The target is the acidic phospholipase A2 homolog textilotoxin C chain.

Target sequence: NLIQFSNMIKCTIPGSQPLLDYANYGCYCGPGNNGTPVDDVDRCCQAHDECYDEASNHGCYPELTLYDYYCDTGVPYCKARTQCQVFVCGCDLAVAKCLAGATYNDENKNINTGERCQ

Starting minibinder sequence: MTLGEFVEELSEIVRIYKPQGFFAAKRQTEALLERFKRENDDQEDIMMAAYIARVLIARLAKQ

In silico complex, binder last:
Amino acid sequence: NLIQFSNMIKCTIPGSQPLLDYANYGCYCGPGNNGTPVDDVDRCCQAHDECYDEASNHGCYPELTLYDYYCDTGVPYCKARTQCQVFVCGCDLAVAKCLAGATYNDENKNINTGERCQ
Amino acid sequence: MTLGEFVEELSEIVRIYKPQGFFAAKRQTEALLERFKRENDDQEDIMMAAYIARVLIARLAKQ
Repeated sequence: NLIQFSNMIKCTIPGSQPLLDYANYGCYCGPGNNGTPVDDVDRCCQAHDECYDEASNHGCYPELTLYDYYCDTGVPYCKARTQCQVFVCGCDLAVAKCLAGATYNDENKNINTGERCQ
Repeated sequence: MTLGEFVEELSEIVRIYKPQGFFAAKRQTEALLERFKRENDDQEDIMMAAYIARVLIARLAKQ
């Protein structure tokens, strides 16, 4: 679920505050899902949105799916058992790694998505 | 209520009320969020609960 996703990002990016850093960033980080991604962080979030949509199409609720994971020296590992848990944990793990390799641009936080995400 | 319990209650709301329609599930989700806000003083937890409710409602609206 989104609580565990937040903690997974903290595993790959120590010192991050994922809800503050990514909940309203670009066109795709947060509830938005339209437009051209504004940078690499936003492209990571776009891929995550697509992964969550795929999980939803198979009857999962990715925002609510509770899975197990652990953090080993900045590297997260999924310990999921059900199909939904495996899929959703995989989505979260992939984006946590994606975000760790992307440059964060403060100017893309809290953009006007109605104007810029057409 | 803990944030973990909040998410468990949301899962139950979806199971029970989604078959009754979007507005039934939305109403129950919003009610649970208001209860969580009344029972909690931690602003980070309140922000996370509100975010989870917002994105869940958006997903339910697409279905």

All structures here are computed, and every verdict on binding comes from a score of the predicted interface, not from a measurement.

## Variant 1: p.Met48Phe

Problem: Binder Met48, in helix 3, rests against target Ile3 and Leu19. What does p.Met48Phe do?

Solution: Predicted affinity is about the same, so the starting design remains the current lead. Phe48 keeps both contacts and also reaches target Leu2 and Ser6. This largely hydrophobic patch seems to accept a ring without rewarding it.

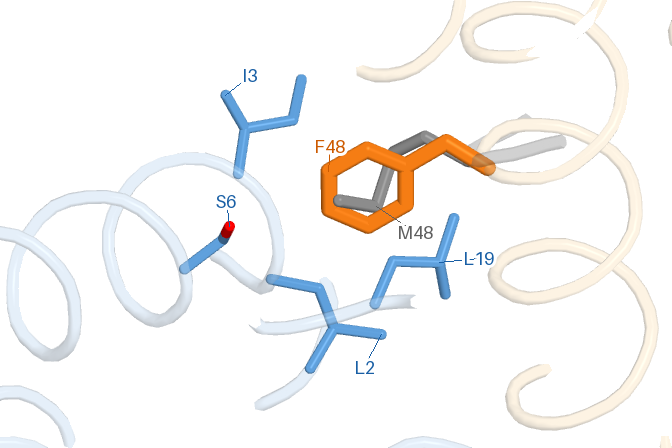
The substitution p.Met48Phe, with the old side chain gray, the new one orange, and target Leu2, Ile3, Ser6 and Leu19 blue. These views use one predicted model apiece and draw its polar contacts as dashes; the text counts only contacts that most of the models share.

## Variant 2: p.Arg35Glu

Problem: Binder Arg35, in helix 2, has no stable contact with the target. Does reversing its charge with p.Arg35Glu matter?

Solution: The score hardly moves, and the substitution is not kept. Glu35 does not engage the target either, which probably explains the indifference.

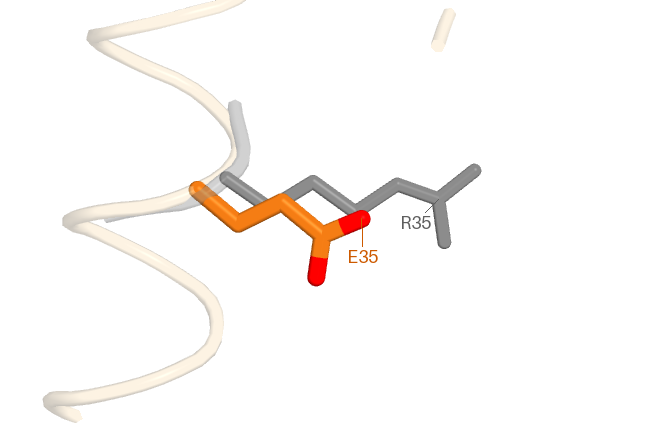
The site of p.Arg35Glu, with no target residue near enough to draw.

## Variant 3: p.Glu44Gln

Problem: Binder Glu44, in helix 3, only grazes target Leu19. What follows when p.Glu44Gln removes its charge?

Solution: The variant is roughly level with the current lead, which stands. Gln44 makes no lasting contact, and binder Met47 loses touch with target Leu19. Neither the charge nor that contact appears decisive in this design.

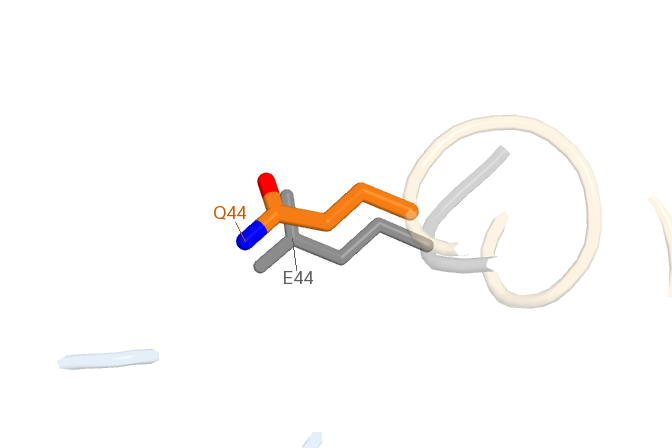
The site of p.Glu44Gln, with no target residue in drawing range.

## Variant 4: p.Met48Asp

Problem: How does the binder fare when p.Met48Asp replaces the methionine touching target Ile3 and Leu19 with a short, acidic residue?

Solution: Predicted affinity is lower, and Met48 stays. The complex cannot be modelled reliably, but a likely cost is stripping water from a carboxylate beside hydrophobic side chains.

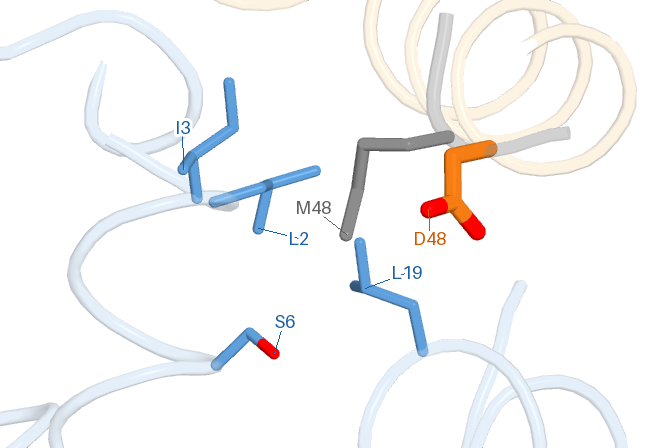
The substitution p.Met48Asp beside target Leu2, Ile3, Ser6 and Leu19.

## Variant 5: p.Leu60Ile

Problem: Binder Leu60, in helix 3, lacks a consistent target partner. What is the effect of p.Leu60Ile?

Solution: Predicted affinity is essentially unchanged, so Leu60 is retained. Ile60 also finds no partner, and moving the branch in a side chain of equal size seems harmless here.

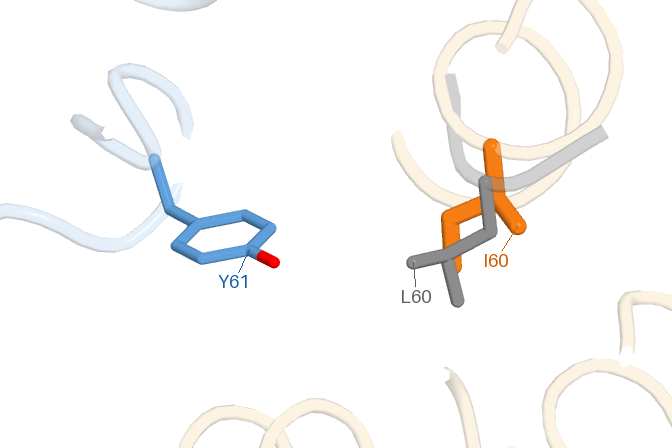
The substitution p.Leu60Ile, shown with target Tyr61.

## Variant 6: p.Arg59Leu

Problem: Binder Arg59, in helix 3, forms salt bridges with target Asp53 and Glu63 and lies against the latter. What does p.Arg59Leu bring?

Solution: The variant is far inferior by the score and is dropped. No dependable binding geometry emerges. Leucine can form neither salt bridges nor side-chain hydrogen bonds, so it presumably leaves these acidic groups without a polar partner.

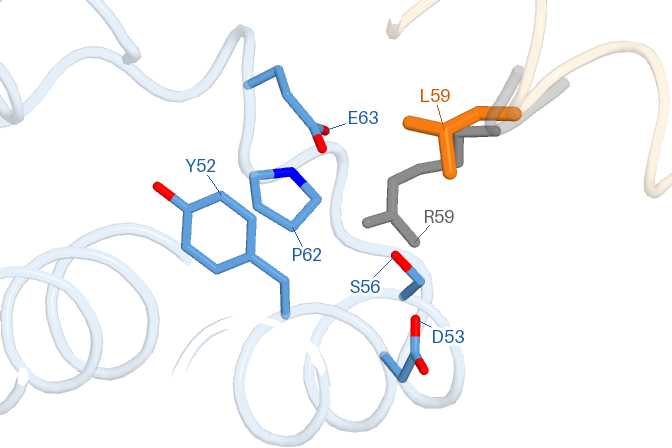
The substitution p.Arg59Leu among target Tyr52, Asp53, Ser56, Pro62 and Glu63.

## Variant 7: p.Met48Leu

Problem: The substitution p.Met48Leu keeps a hydrophobic binder residue opposite target Ile3 and Leu19. How does it compare with the current lead?

Solution: Its predicted affinity is lower, so Met48 remains. The binder's placement is uncertain. Since phenylalanine is tolerated, hydrophobicity alone seems insufficient: branched leucine may lack the reach or shape that methionine and a flat ring offer.

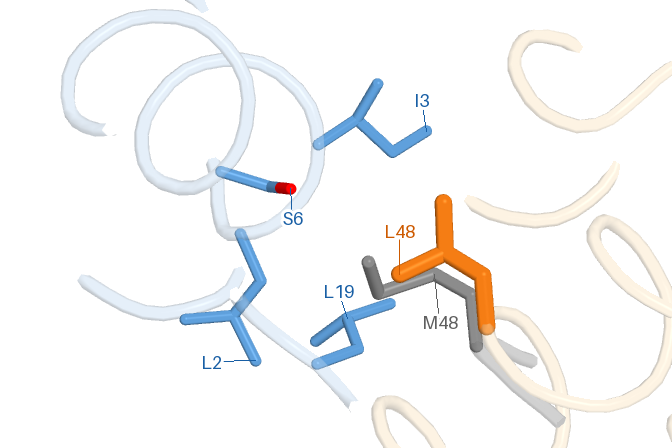
The substitution p.Met48Leu near target Leu2, Ile3, Ser6 and Leu19.

## Variant 8: p.Arg54Glu

Problem: Binder Arg54, in helix 3, hydrogen-bonds to target Asn24 and leans on target Pro31. What happens with p.Arg54Glu?

Solution: By the score the two designs are comparable, and Arg54 stays. Glu54 loses the hydrogen bond but still touches Pro31, which may be enough in this setting.

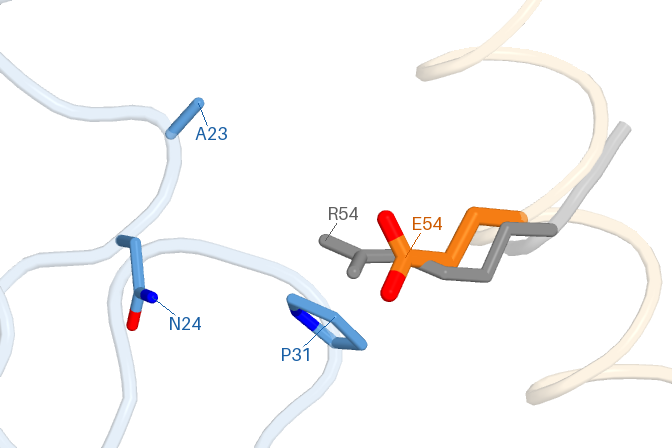
The substitution p.Arg54Glu with target Ala23, Asn24 and Pro31.

## Variant 9: p.Arg59His

Problem: With p.Arg59His, an imidazole ring replaces the binder group that pairs with target Asp53 and Glu63. Which way does the prediction go?

Solution: Predicted affinity is much higher, and this variant becomes the current lead. His59 gives up the salt bridges, hydrogen-bonds to target Ser56 and Glu63, and nestles against both and target Tyr61. Elsewhere, binder Met48 reaches target Leu2, binder Leu56 meets target Glu63, and binder Gln63 hydrogen-bonds to target Tyr61. A compact side chain that is still polar probably lets helix 3 settle more snugly.

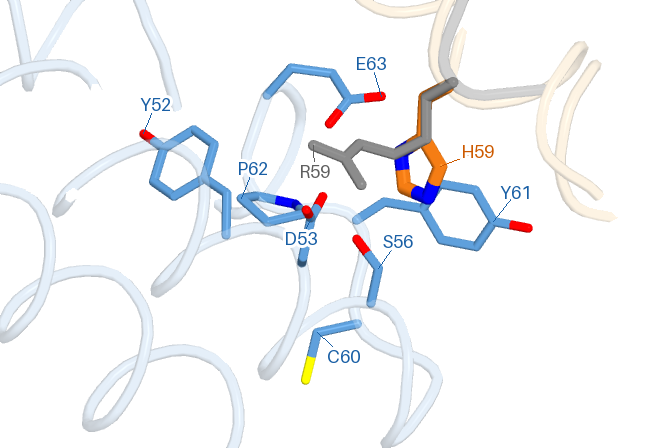
The substitution p.Arg59His amid target residues including Asp53, Ser56, Tyr61 and Glu63.

## Variant 10: p.Val7Thr

Problem: In the current lead, binder Val7 of helix 1 sits against target Leu64. What comes of p.Val7Thr, which exchanges a methyl for a hydroxyl?

Solution: Predicted affinity is far lower, so Val7 is kept. The model gives no trustworthy arrangement. The two residues are similar in shape, suggesting that a polar group is costly at this hydrophobic contact.

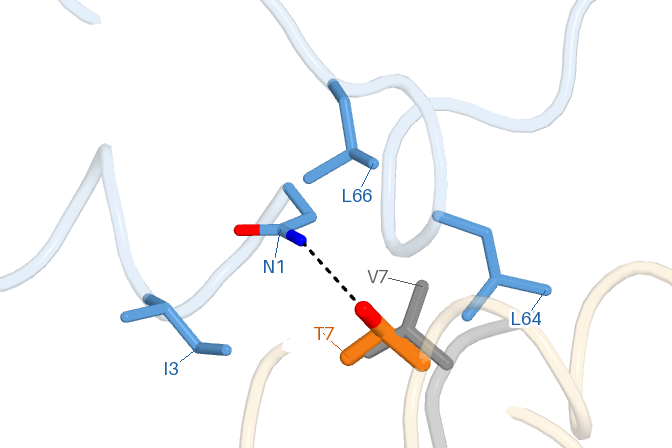
The substitution p.Val7Thr near target Asn1, Ile3, Leu64 and Leu66.

## Variant 11: p.His59Phe

Problem: Binder His59 touches target Tyr61 and hydrogen-bonds to target Ser56 and Glu63. How does a different ring, from p.His59Phe, perform?

Solution: It is greatly inferior by the score, and His59 stays. Its contacts cannot be assigned with confidence. Phenylalanine, like leucine, lacks the hydrogen-bonding nitrogens of arginine and histidine, so polarity seems to be what this position requires.

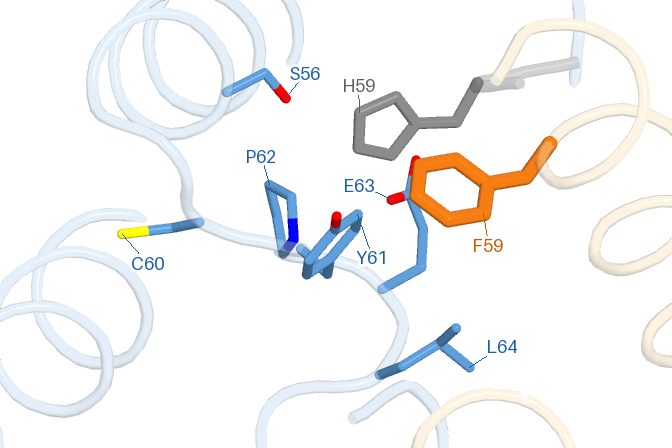
The substitution p.His59Phe with target residues including Ser56, Tyr61, Glu63 and Leu64.

## Variant 12: p.Lys62Arg

Problem: Binder Lys62, at the end of helix 3, makes a salt bridge with target Asp53. What does the charge-preserving p.Lys62Arg do?

Solution: Lower predicted affinity leaves Lys62 in place. Arg62 keeps the bridge and adds packing and a hydrogen bond with target Asn33. However, binder Glu44 loses a salt bridge to target Lys10, and binder Met48 parts from target Leu2. The local gain may shift the helix at the expense of its other end.

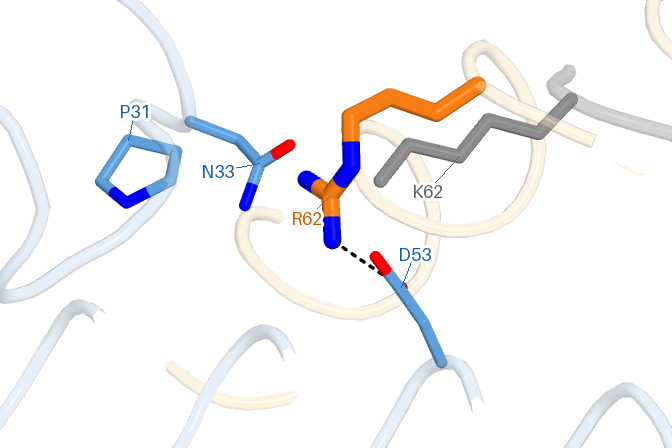
The substitution p.Lys62Arg beside target Pro31, Asn33 and Asp53.

## Variant 13: p.Val7Phe

Problem: What results when p.Val7Phe enlarges the hydrophobic binder residue that meets target Leu64?

Solution: The variant has much lower predicted affinity and is discarded. No convincing bound structure is obtained. The ring is probably too bulky, which, together with the threonine result, points to a site suited to something small and nonpolar.

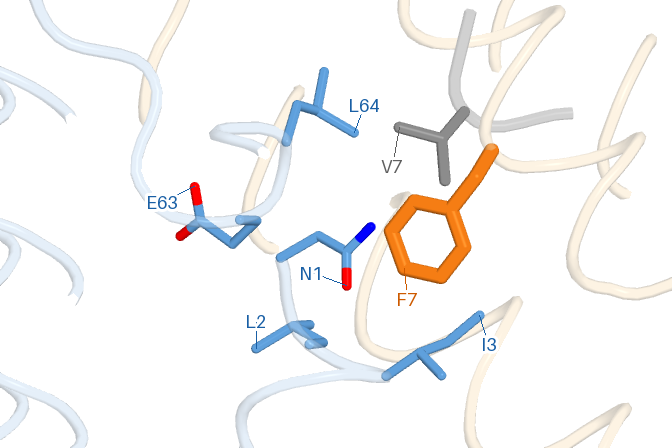
The substitution p.Val7Phe among target Asn1, Leu2, Ile3, Glu63 and Leu64.

## Variant 14: p.Val55Gly

Problem: Binder Val55, in helix 3, contacts target Leu2 and Glu63. What is the effect of deleting its side chain with p.Val55Gly?

Solution: Superior by the score, this variant becomes the current lead, carrying His59 with it. Gly55 merely brushes Glu63, while binder Val7 gains contact with target Leu66 and binder Gln63 now lies against target Tyr61. Glycine usually destabilizes helices, but the freed space may let other residues fit better.

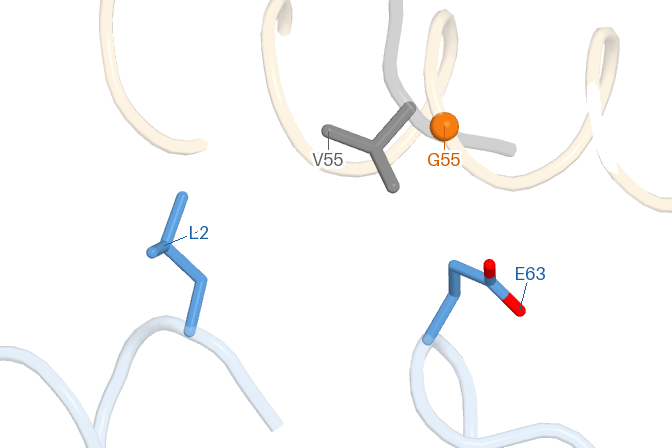
The substitution p.Val55Gly with target Leu2 and Glu63.

## Variant 15: p.Met47Leu

Problem: Binder Met47, in helix 3, now touches target Leu19 and Leu20. How does p.Met47Leu fare?

Solution: Predicted affinity is higher, and Leu47 joins Gly55 and His59 in the current lead. Leu47 touches only Leu19. Binder Arg54 gains a hydrogen bond to the backbone of target Ala23 and contact with target Pro31, while binder Tyr51 leaves target Leu2 and binder Leu56 leaves target Tyr61. The helix may sit a little differently, but these mixed changes do not clearly explain the gain.

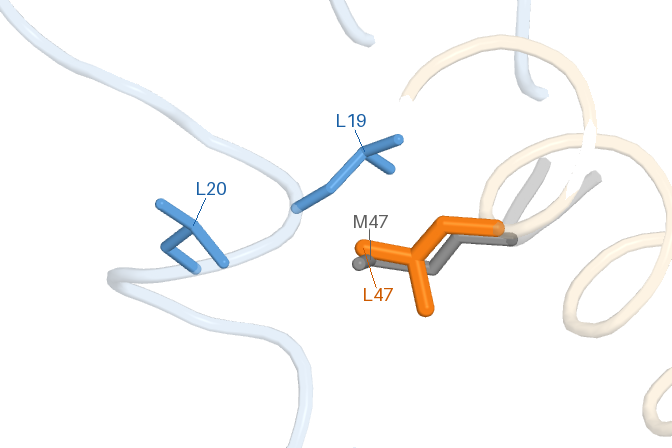
The substitution p.Met47Leu next to target Leu19 and Leu20.

## Variant 16: p.Arg54Glu

Problem: Binder Arg54 now bonds to the backbone of target Ala23 and rests on target Pro31. What does p.Arg54Glu do in this background?

Solution: Here it is inferior by the score, so Arg54 is retained. Glu54 holds no stable contact, and binder Tyr51 regains target Leu2 but loses a hydrogen bond to target Asn24. In variant 8 glutamate still reached Pro31, which may be why it was tolerated there.

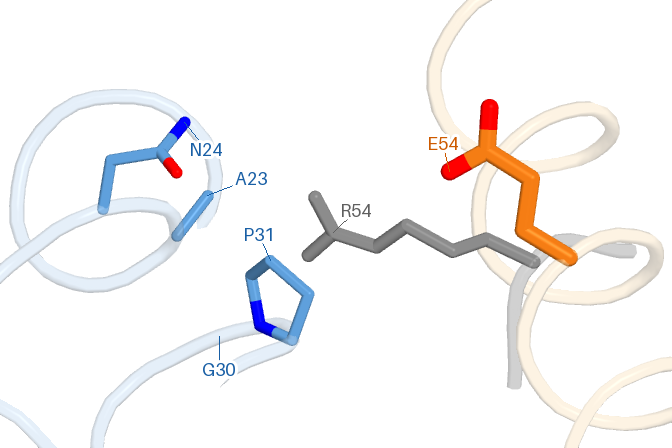
The substitution p.Arg54Glu near target Ala23, Asn24, Gly30 and Pro31.

## Variant 17: p.Leu60Phe

Problem: Binder Leu60 makes only glancing contact with target Tyr61. What happens when p.Leu60Phe puts an aromatic ring there?

Solution: Predicted affinity is far lower, and the current lead stands. The binding geometry is too uncertain to show why. Because isoleucine was tolerated in an earlier design, added bulk may be the cause, crowding Tyr61 or the binder's own helices.

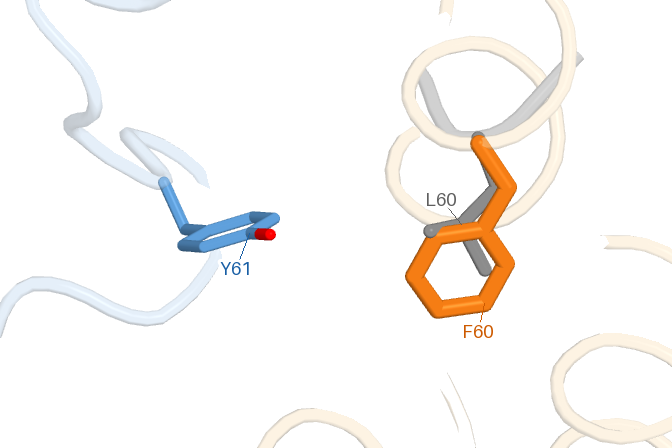
The substitution p.Leu60Phe, shown with target Tyr61.

## What the predictions favor

The best design overall combines p.Met47Leu, p.Val55Gly and p.Arg59His, and its predicted affinity is much higher than that of the starting design.

Final sequence: MTLGEFVEELSEIVRIYKPQGFFAAKRQTEALLERFKRENDDQEDILMAAYIARGLIAHLAKQ

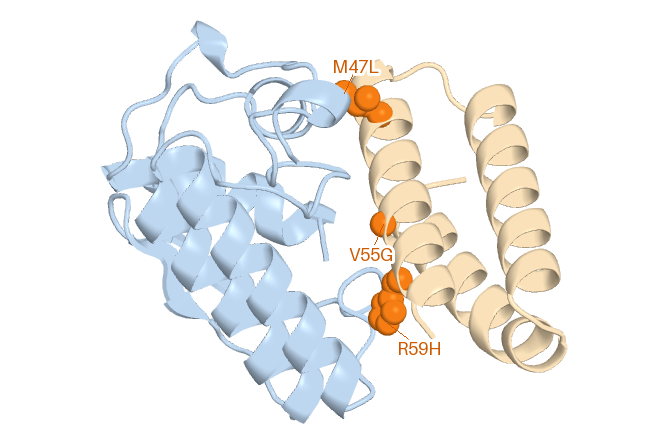
The whole final complex, with the target pale blue, the binder pale orange, and side chains that differ from the start as orange spheres.

The predictions favor a hydrophobic face built from two binder helices. On helix 3, Leu47, Met48, Tyr51 and Ile52 together cover target Leu2, Ile3, Leu19 and Ala23. On helix 1, Val7, Leu10 and Val14 gather around target Leu64, joined by Leu56 of helix 3. Binder position 48 suits methionine or phenylalanine, position 7 suits small, nonpolar valine, and position 47 prefers leucine to methionine. At position 55, glycine is favored over valine.

Polar contacts complete the modelled interface. The largest gain comes from binder His59, a compact hydrogen-bonding ring against target Ser56, Tyr61 and Glu63. Binder Lys62 pairs with target Asp53, binder Glu44 with target Lys10, and binder Arg54 with the backbone of target Ala23, while binder Lys18 and Gln63 hydrogen-bond to target Tyr61.

On the binder, the predictions argue against leucine or phenylalanine at 59, threonine or phenylalanine at 7, aspartate or leucine at 48, phenylalanine at 60 and arginine at 62. They also disfavor glutamate at 54 in the final interface, even though it is neutral in the starting one.